The target was PTS sugar transporter subunit IIA from Bacillales.

Target sequence: MLPLSEEVIRLDADAESPIDAIRIAGNLLVQAGKVELAYVESMVQAFQELGAYFVIAPGIALPHSRPDETVKEVCLSLVRLNQPVVFGHPKNDPVQLVCAIAGVDKKAHIQMLRSLASILSDEAKLNEIMRATTADHVLSTMQHS

Starting binder sequence: METPYERYERQMERQLRFFEREARRRGIKPTPQERRALVFYLKILVFYLDDEEVREFIREFLDELE

Computed backbone of the complex, before any changes:
């Protein structure tokens, strides 16, 4: 099951830049006590060094960094942007859905990624997430297999 | 010199070729939806996992399709 709750879901965010979007998504995890601020800065640094490789499908970004002691538990956030943001990906820009991901070990991380990928590759579920007006609607969509 | 993005895409290509070879060896024909799901997983996993760990994930993915 995805480790997702309403405290890490935001459906009305305005981001001024890719870095702003990454920080919005990462700070939800900080506020939930799941990661330290240093993990968020590591995600920003990974973007600055590697570019938009984590824009994995049209409109969808999964910012992440390698785990270290700044990750307290496996977690993810989900942010829907009011205005799509250009990250610099040659095919998948602009981005409207940003899910920051943090993992503490490979096994639990893989299980989370299987559930997330299954949901985000399901066109009907993705459409529900894109039109949802409440975090509960998003949670119902993402927790239902 | 290869950019970081080009290196990432090369890793992706290597793992997709492994997937296609292994599926053929097992006589499995993944559906288009199953292929899209695998590509989605790999885009994330090649960042976190080394080649052998990704290949093990691919074997487990195919086990579920058999």
């Amino acid at each position: 099951m995805l480790p997702l709750s309403e405290e890490v879901i935001r459906l009305d965010a305005d981001a001024e830049s890719p870095i702003d979007a990454i920080r919005i998504a990462g700070n939800l995890l900080v506020q939930a006590g799941k990661v330290e601020l240093a993990y968020v800065e590591s995600m920003v640094q990974a973007f600055q060094e590697l570019g938009a490789y984590f824009v994995i499908a049209p409109g969808i970004a999964l910012p992440h960094s390698r785990p270290d002691e700044t990750v307290k538990e496996v977690c993810l956030s989900l942010v829907r942007l009011n205005q799509p943001v250009v990250f610099g990906h040659p095919k998948n820009d602009p981005v409207q859905l940003v899910c920051a991901i943090a993992g503490v070990d490979k096994k639990a991380h893989i299980q989370m990624l299987r559930s997330l990928a299954s949901i985000l590759s399901d066109e009907a579920k993705l459409n529900e997430i894109m039109r949802a007006t409440t975090a509960d609607h998003v949670l119902s969509t993402m927790q239902h297999s | 010199m290869e950019t970081p993005y080009e290196r990432y895409e090369r890793q992706m290509e290597r793992q997709l070729r492994f997937f296609e070879r292994e599926a053929r060896r097992r006589g499995i024909k993944p559906t288009p939806q199953e292929r899209r799901a695998l590509v989605f997983y790999l885009k994330i996993l090649v960042f976190y996992l080394d080649d052998e760990e990704v290949r093990e994930f691919i074997r487990e993915f195919l086990d579920e399709l058999e």

All structures and changes in binding were predicted computationally, and none was confirmed by measurement.

The first variant, with Tyr5→Phe in binder helix 1 and Phe47→Asp and Tyr48→Ala in helix 2, seemed in the prediction to bind about as strongly as the starting design. Neither could be placed reliably on the target, so no contacts could be compared. The start remained the incumbent, the best design so far.

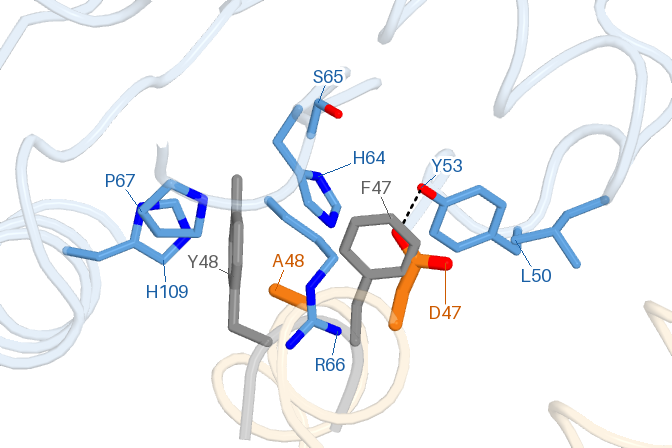
Binder Tyr48→Ala and Phe47→Asp with target Tyr53, His64 and His109, showing old side chains in gray, new ones in orange and target residues in blue. These views use one predicted model apiece and draw its polar contacts as dashes; only those that persist from model to model count as bonds in the text.

Tyr41→Phe, Lys43→Arg, Ile44→Met and Leu45→Met, all in helix 2, made little difference to predicted binding. These conservative mutations left the binding mode unresolved and were not kept.

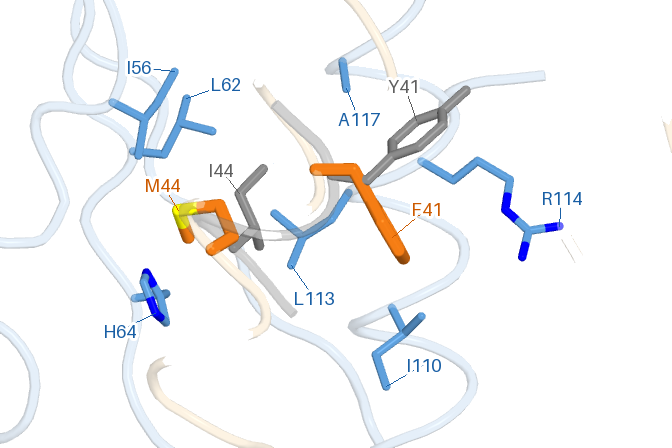
Binder Ile44→Met and Tyr41→Phe with target Leu62, Leu113 and Arg114.

Given Lys43→Phe in helix 2, Leu49→Glu in the following loop and Phe57→Tyr in helix 3, computed binding stayed level. Again no dependable complex emerged, and the incumbent stood.

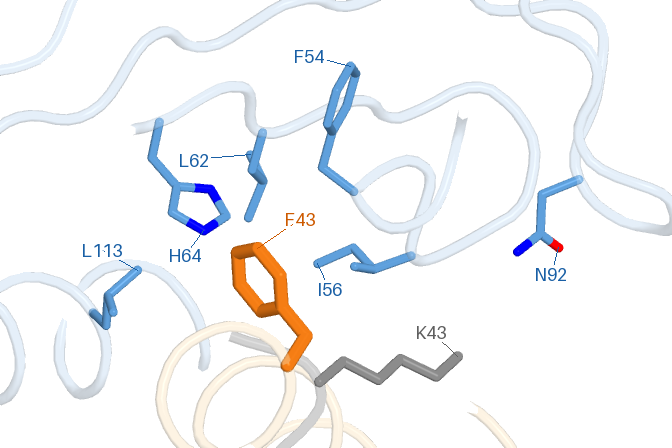
Binder Lys43→Phe with target Phe54, Ile56 and Asn92.

The predicted effect of Phe47→Ser alone was favorable. The binder now settled into a defined position, with Ser47 in helix 2 lying against target Tyr53 and hydrogen bonding to target His64. A small hydroxyl side chain probably fitted where a phenyl ring, bulky and unable to make that bond, did not. This variant became the incumbent.

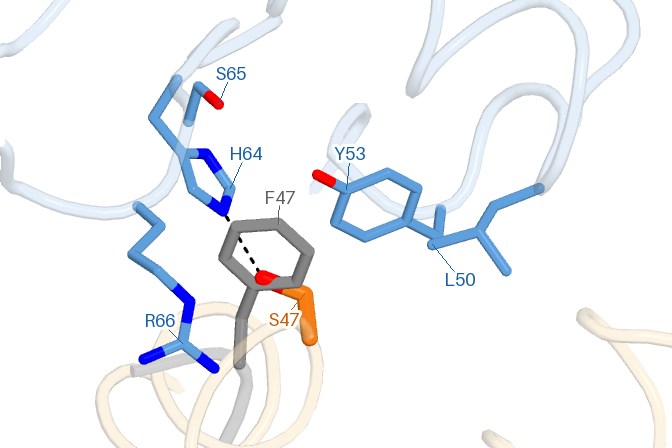
Binder Phe47→Ser with target Tyr53 and His64.

With Ala37→Glu, Phe40→Tyr and Tyr41→Thr in helix 2, modelled target engagement improved greatly. Where Ala37 had made no stable contact, Glu37 formed a salt bridge with target Arg114 and touched Ala117 and Ser118. Tyr40 kept target Ile56 and Leu120 but exchanged Leu62, Leu113 and Ala117 for Ala57 and Ser121, plausibly suiting a ring with a polar tip. The smaller Thr41 retained target Leu113 while releasing Arg114 and Ala117. Binder Gln33 and Arg36 also reached target Ser121. All three mutations were carried forward, their separate contributions unknown.

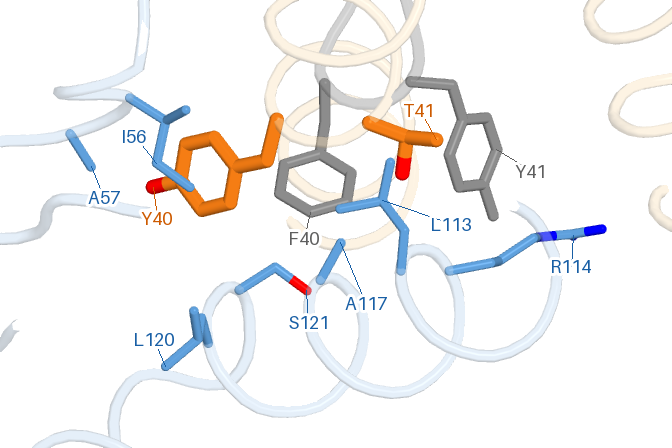
Binder Phe40→Tyr and Tyr41→Thr with target Ile56, Leu113 and Ser121.

Tyr40→Phe, Ile44→Tyr and Tyr48→Met in helix 2 were expected to lower affinity sharply. Phe40 lost target Ala57 and Ser121. Ile44 had occupied a largely hydrophobic patch of target Phe54, Ile56, Leu62, His64 and Leu113; Tyr44 left the first two and reached Ile101 and His109. It hydrogen bonded to His109, while Met48 gave up the bond Tyr48 had made there. The large ring at 44 may have crowded the interface, and the variant was discarded.

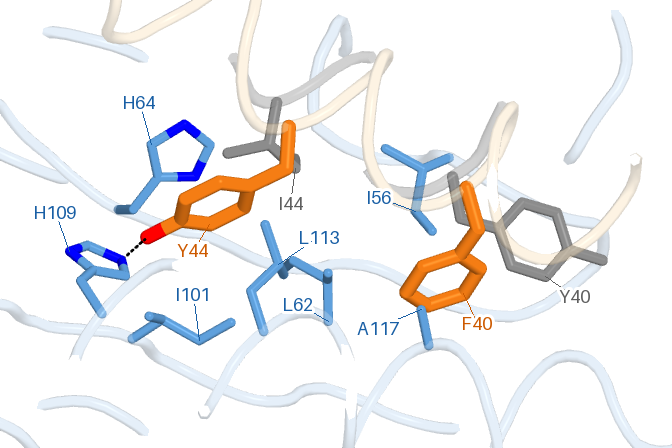
Binder Ile44→Tyr and Tyr40→Phe with target Leu62, His64 and His109.

The variant with Glu37→Asp and Leu45→Phe in helix 2 and Leu49→Ile in the loop appeared in the model to bind far less strongly than the incumbent. The shorter Asp37 lost the salt bridge to target Arg114 and hydrogen bonded to Ser121. Phe45 kept target Ile110 but lost Leu113, and Ile49 no longer reached Lys106. With several contacts disturbed together, no single cause could be assigned, and none of the mutations was kept.

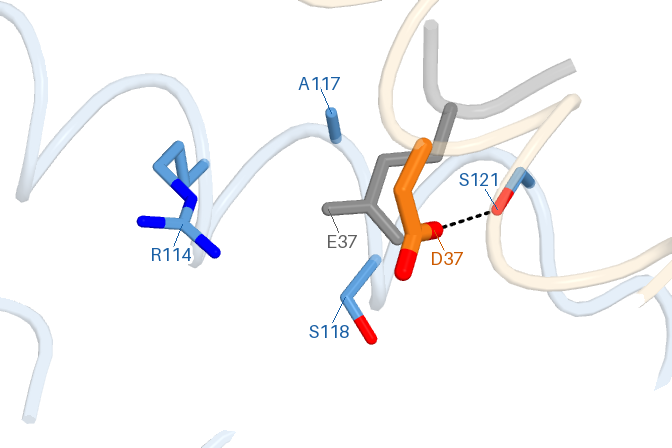
Binder Glu37→Asp with target Arg114, Ser118 and Ser121.

Gln33→Leu, Glu37→Asp and Tyr40→Asn in helix 2 amounted to a large loss for predicted binding. Gln33 had rested on target Ser121 and Asp122, whereas Leu33 only grazed Ser121. Asp37 again lacked the salt bridge, and Asn40 made only glancing contact in place of the tyrosine's broad packing. This end of the helix had apparently loosened, and the incumbent was retained.

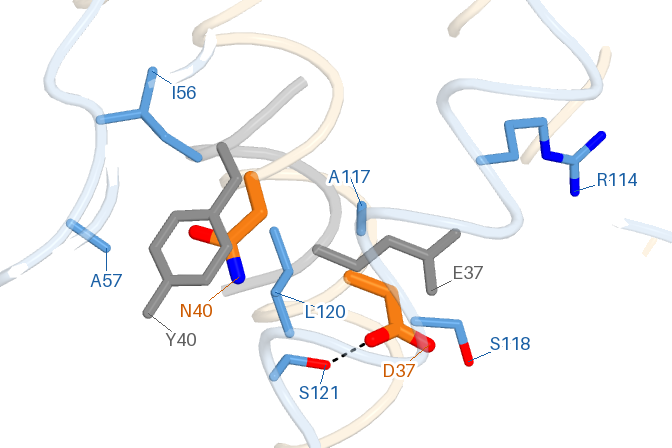
Binder Tyr40→Asn and Glu37→Asp with target Ile56, Arg114 and Ser121.

Given Tyr8→Phe in helix 1, Ser47→Asn in helix 2 and Phe61→Ile in helix 3, computed binding dropped steeply. Positions 8 and 61 kept their respective target partners, Tyr53 and Arg114. Asn47 traded the hydrogen bond to target His64 for one to Tyr53 and a backbone bond to Arg66, while binder Glu37 and Thr41 lost their holds on Arg114 and Leu113. The larger amide may have shifted the helix, so that new bonds came at the expense of existing contacts. The variant was set aside.

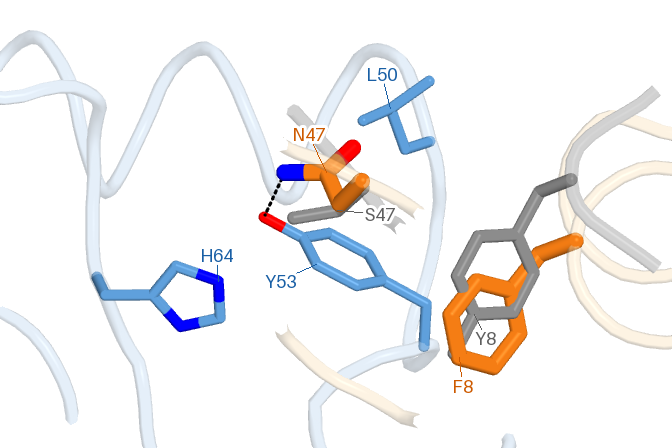
Binder Ser47→Asn and Tyr8→Phe with target Tyr53 and His64.

Tyr5→Phe and Tyr8→His in helix 1, with Arg55→Glu in helix 3, had a favorable predicted effect. Tyr5 had touched only target Tyr53; Phe5 added Ala52, His89 and Pro90. His8 stayed against Tyr53, and position 55 made no lasting contact either way. Wider packing was the visible change, though not necessarily the cause. All three mutations entered the incumbent.

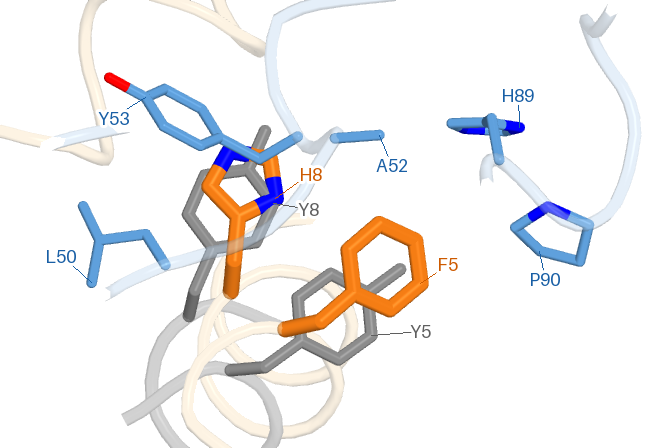
Binder Tyr5→Phe and Tyr8→His with target Tyr53, His89 and Pro90.

With Glu34→Gln, Ile44→Val and Leu45→Ala in helix 2 and Glu64→Asp in helix 3, modelled engagement improved. Val44 kept target Leu62, His64 and Leu113 but released Phe54 and Ile56. Ala45 merely brushed target Ile110 and Leu113, on which the leucine had packed. Position 34 stayed clear of the target, and Asp64 preserved a salt bridge to Arg114. Smaller side chains may have let the helix seat better, since binder Thr41 now reached Ile110. The whole set was carried forward.

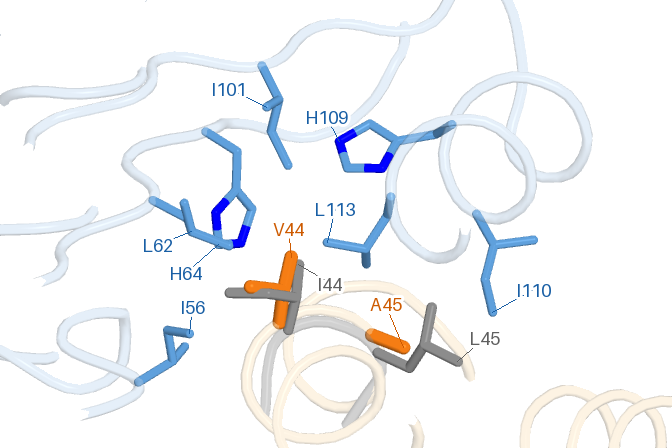
Binder Ile44→Val and Leu45→Ala with target Leu62, Ile110 and Leu113.

Pro4→Tyr and Phe5→Tyr in helix 1, Thr41→Met in helix 2 and Phe57→Glu in helix 3 were expected to lower affinity. Tyr4 added target Tyr53 to its Leu50 contact, while Tyr5 lost Ala52 and Tyr53. Met41 kept the threonine's partners. Glu57 formed a salt bridge with target Lys107, as did binder Glu60, but Arg114 lost both the Phe57 ring and its pairing with Glu37. The new charge pairs apparently did not compensate, and the incumbent stood.

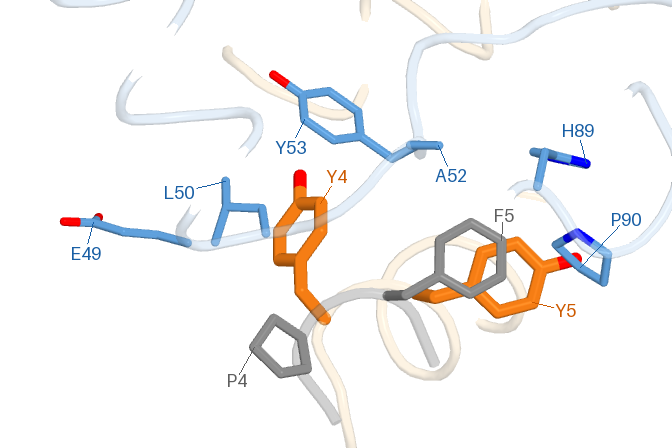
Binder Phe5→Tyr and Pro4→Tyr with target Leu50, Tyr53 and His89.

The Val44→Met variant was predicted to bind less strongly than the incumbent. The longer side chain on helix 2 regained target Phe54 and Ile56, but binder Tyr48 lost its hydrogen bond to target His109. This isolated mutation suggested that extra bulk here disturbed neighboring interactions even while touching more of the target. Valine was retained.

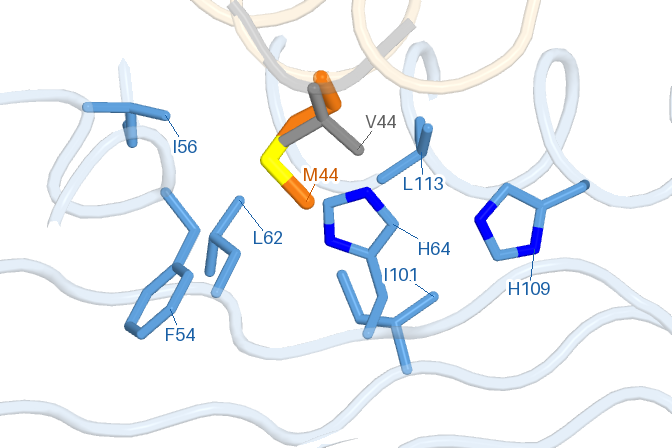
Binder Val44→Met with target Phe54, Ile56, Leu62 and His109.

His8→Tyr in helix 1, with Leu38→Ala, Thr41→Ser and Lys43→Ala in helix 2, was a loss for computed binding. Position 8 still met target Tyr53, and position 38 remained out of contact. Lacking threonine's methyl group, Ser41 no longer packed firmly on target Ile110, Leu113 and Arg114. Ala43 still touched target Ile56 but lost the lysine's hydrogen bond to its backbone. Either loss could have mattered, and the variant was dropped.

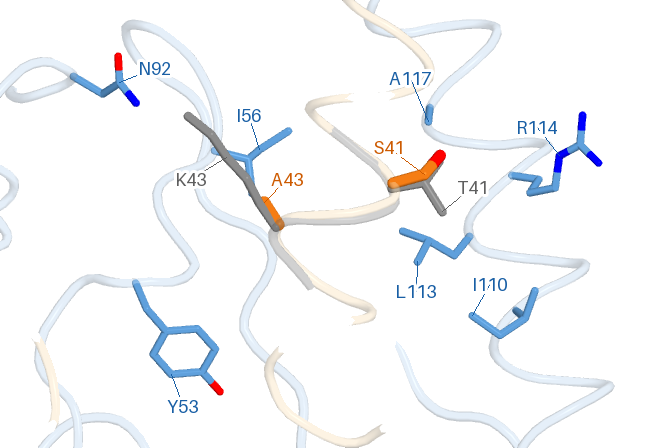
Binder Thr41→Ser and Lys43→Ala with target Ile56, Ile110 and Leu113.

Given Phe5→Asn in helix 1, predicted binding stayed about level. Asn5 kept only target Pro90, giving up Ala52, Tyr53 and His89. The ring's wider packing therefore seemed dispensable, which cautioned against crediting it with the earlier gain. The incumbent kept Phe5.

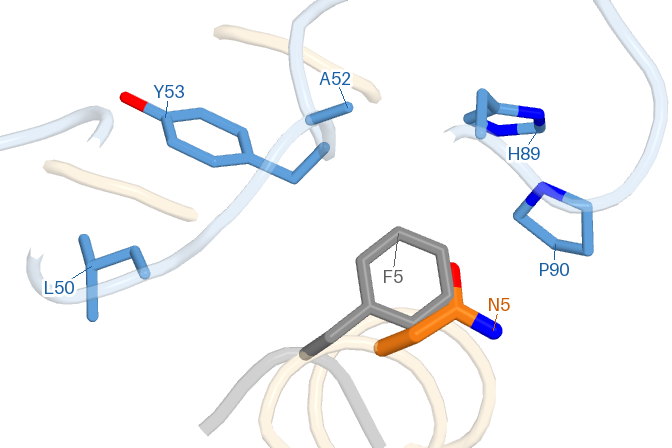
Binder Phe5→Asn with target Tyr53, His89 and Pro90.

The computed effect of Glu37→Ser in helix 2 was negligible. The salt bridge to target Arg114 disappeared, while Ser37 and binder Gln33 hydrogen bonded to the backbone of target Ser118. These bonds may have compensated, or the bridge may have contributed little. Its loss alone was thus a doubtful explanation for the earlier setbacks. Glu37 stayed.

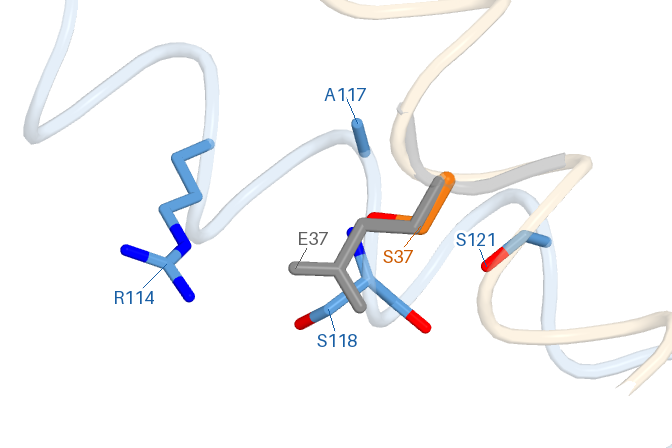
Binder Glu37→Ser with target Arg114 and Ser118.

With Phe5→Tyr in helix 1, Val44→Leu in helix 2, and Glu53→Arg and Phe57→Leu in helix 3, modelled engagement was greatly reduced. Tyr5 gained a hydrogen bond to target His89 but lost Ala52. Leu44, like methionine, reached target Phe54 and Ile56, while binder Thr41 lost Ile110 and Leu113. Arg53 replaced a salt bridge to target Lys106 with a close approach of positive charges, and Leu57 lost Arg114. Repulsion and crowding were both plausible causes, and the incumbent stood.

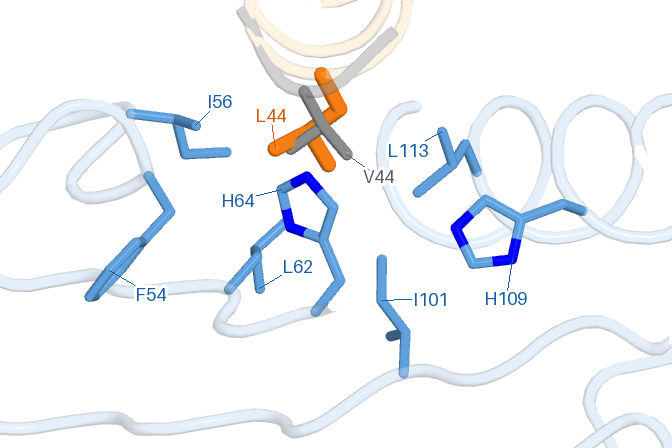
Binder Val44→Leu with target Ile56, Leu62 and Leu113.

The best design overall, predicted to bind far better than the start and with a confidently modelled interface, was: METPFERHERQMERQLRFFEREARRRGIKPTPQQRRELVYTLKVAVSYLDDEEVEEFIREFLDDLE

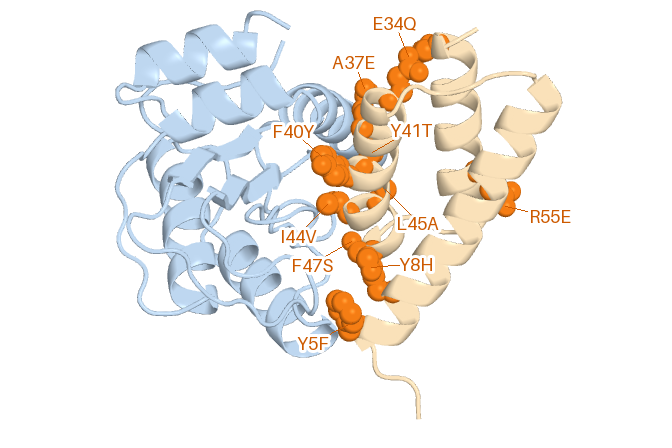
The final complex, with the target in pale blue, the binder in pale orange and side chains that differed from the start as orange spheres.

The predictions favored an interface carried by binder helix 2, with compact side chains at its center: Ser47 hydrogen bonding to target His64, Val44 against Leu62 and Leu113, and Thr41 against Ile110 and Leu113. Around these, they favored Tyr40 spanning target Ile56 to Ser121, Lys43 bonded to the Ile56 backbone, and Tyr48 bonded to His109. Helix 3 met the target's positive residues with acidic side chains, Glu53 at Lys106 and Asp64 at Arg114, and laid the rings of Phe57 and Phe61 against Arg114. Position 5 tolerated asparagine, and position 37 tolerated serine.

Single mutations argued against phenylalanine at 47 and methionine at 44. Less directly, combined mutations argued against other large residues at 44, asparagine at 47, aspartate at 37, replacing Tyr40 or Phe57, and placing positive charge beside target Lys106. Overall, the predictions favored a well-seated central helix over side chains that simply touched more of the target.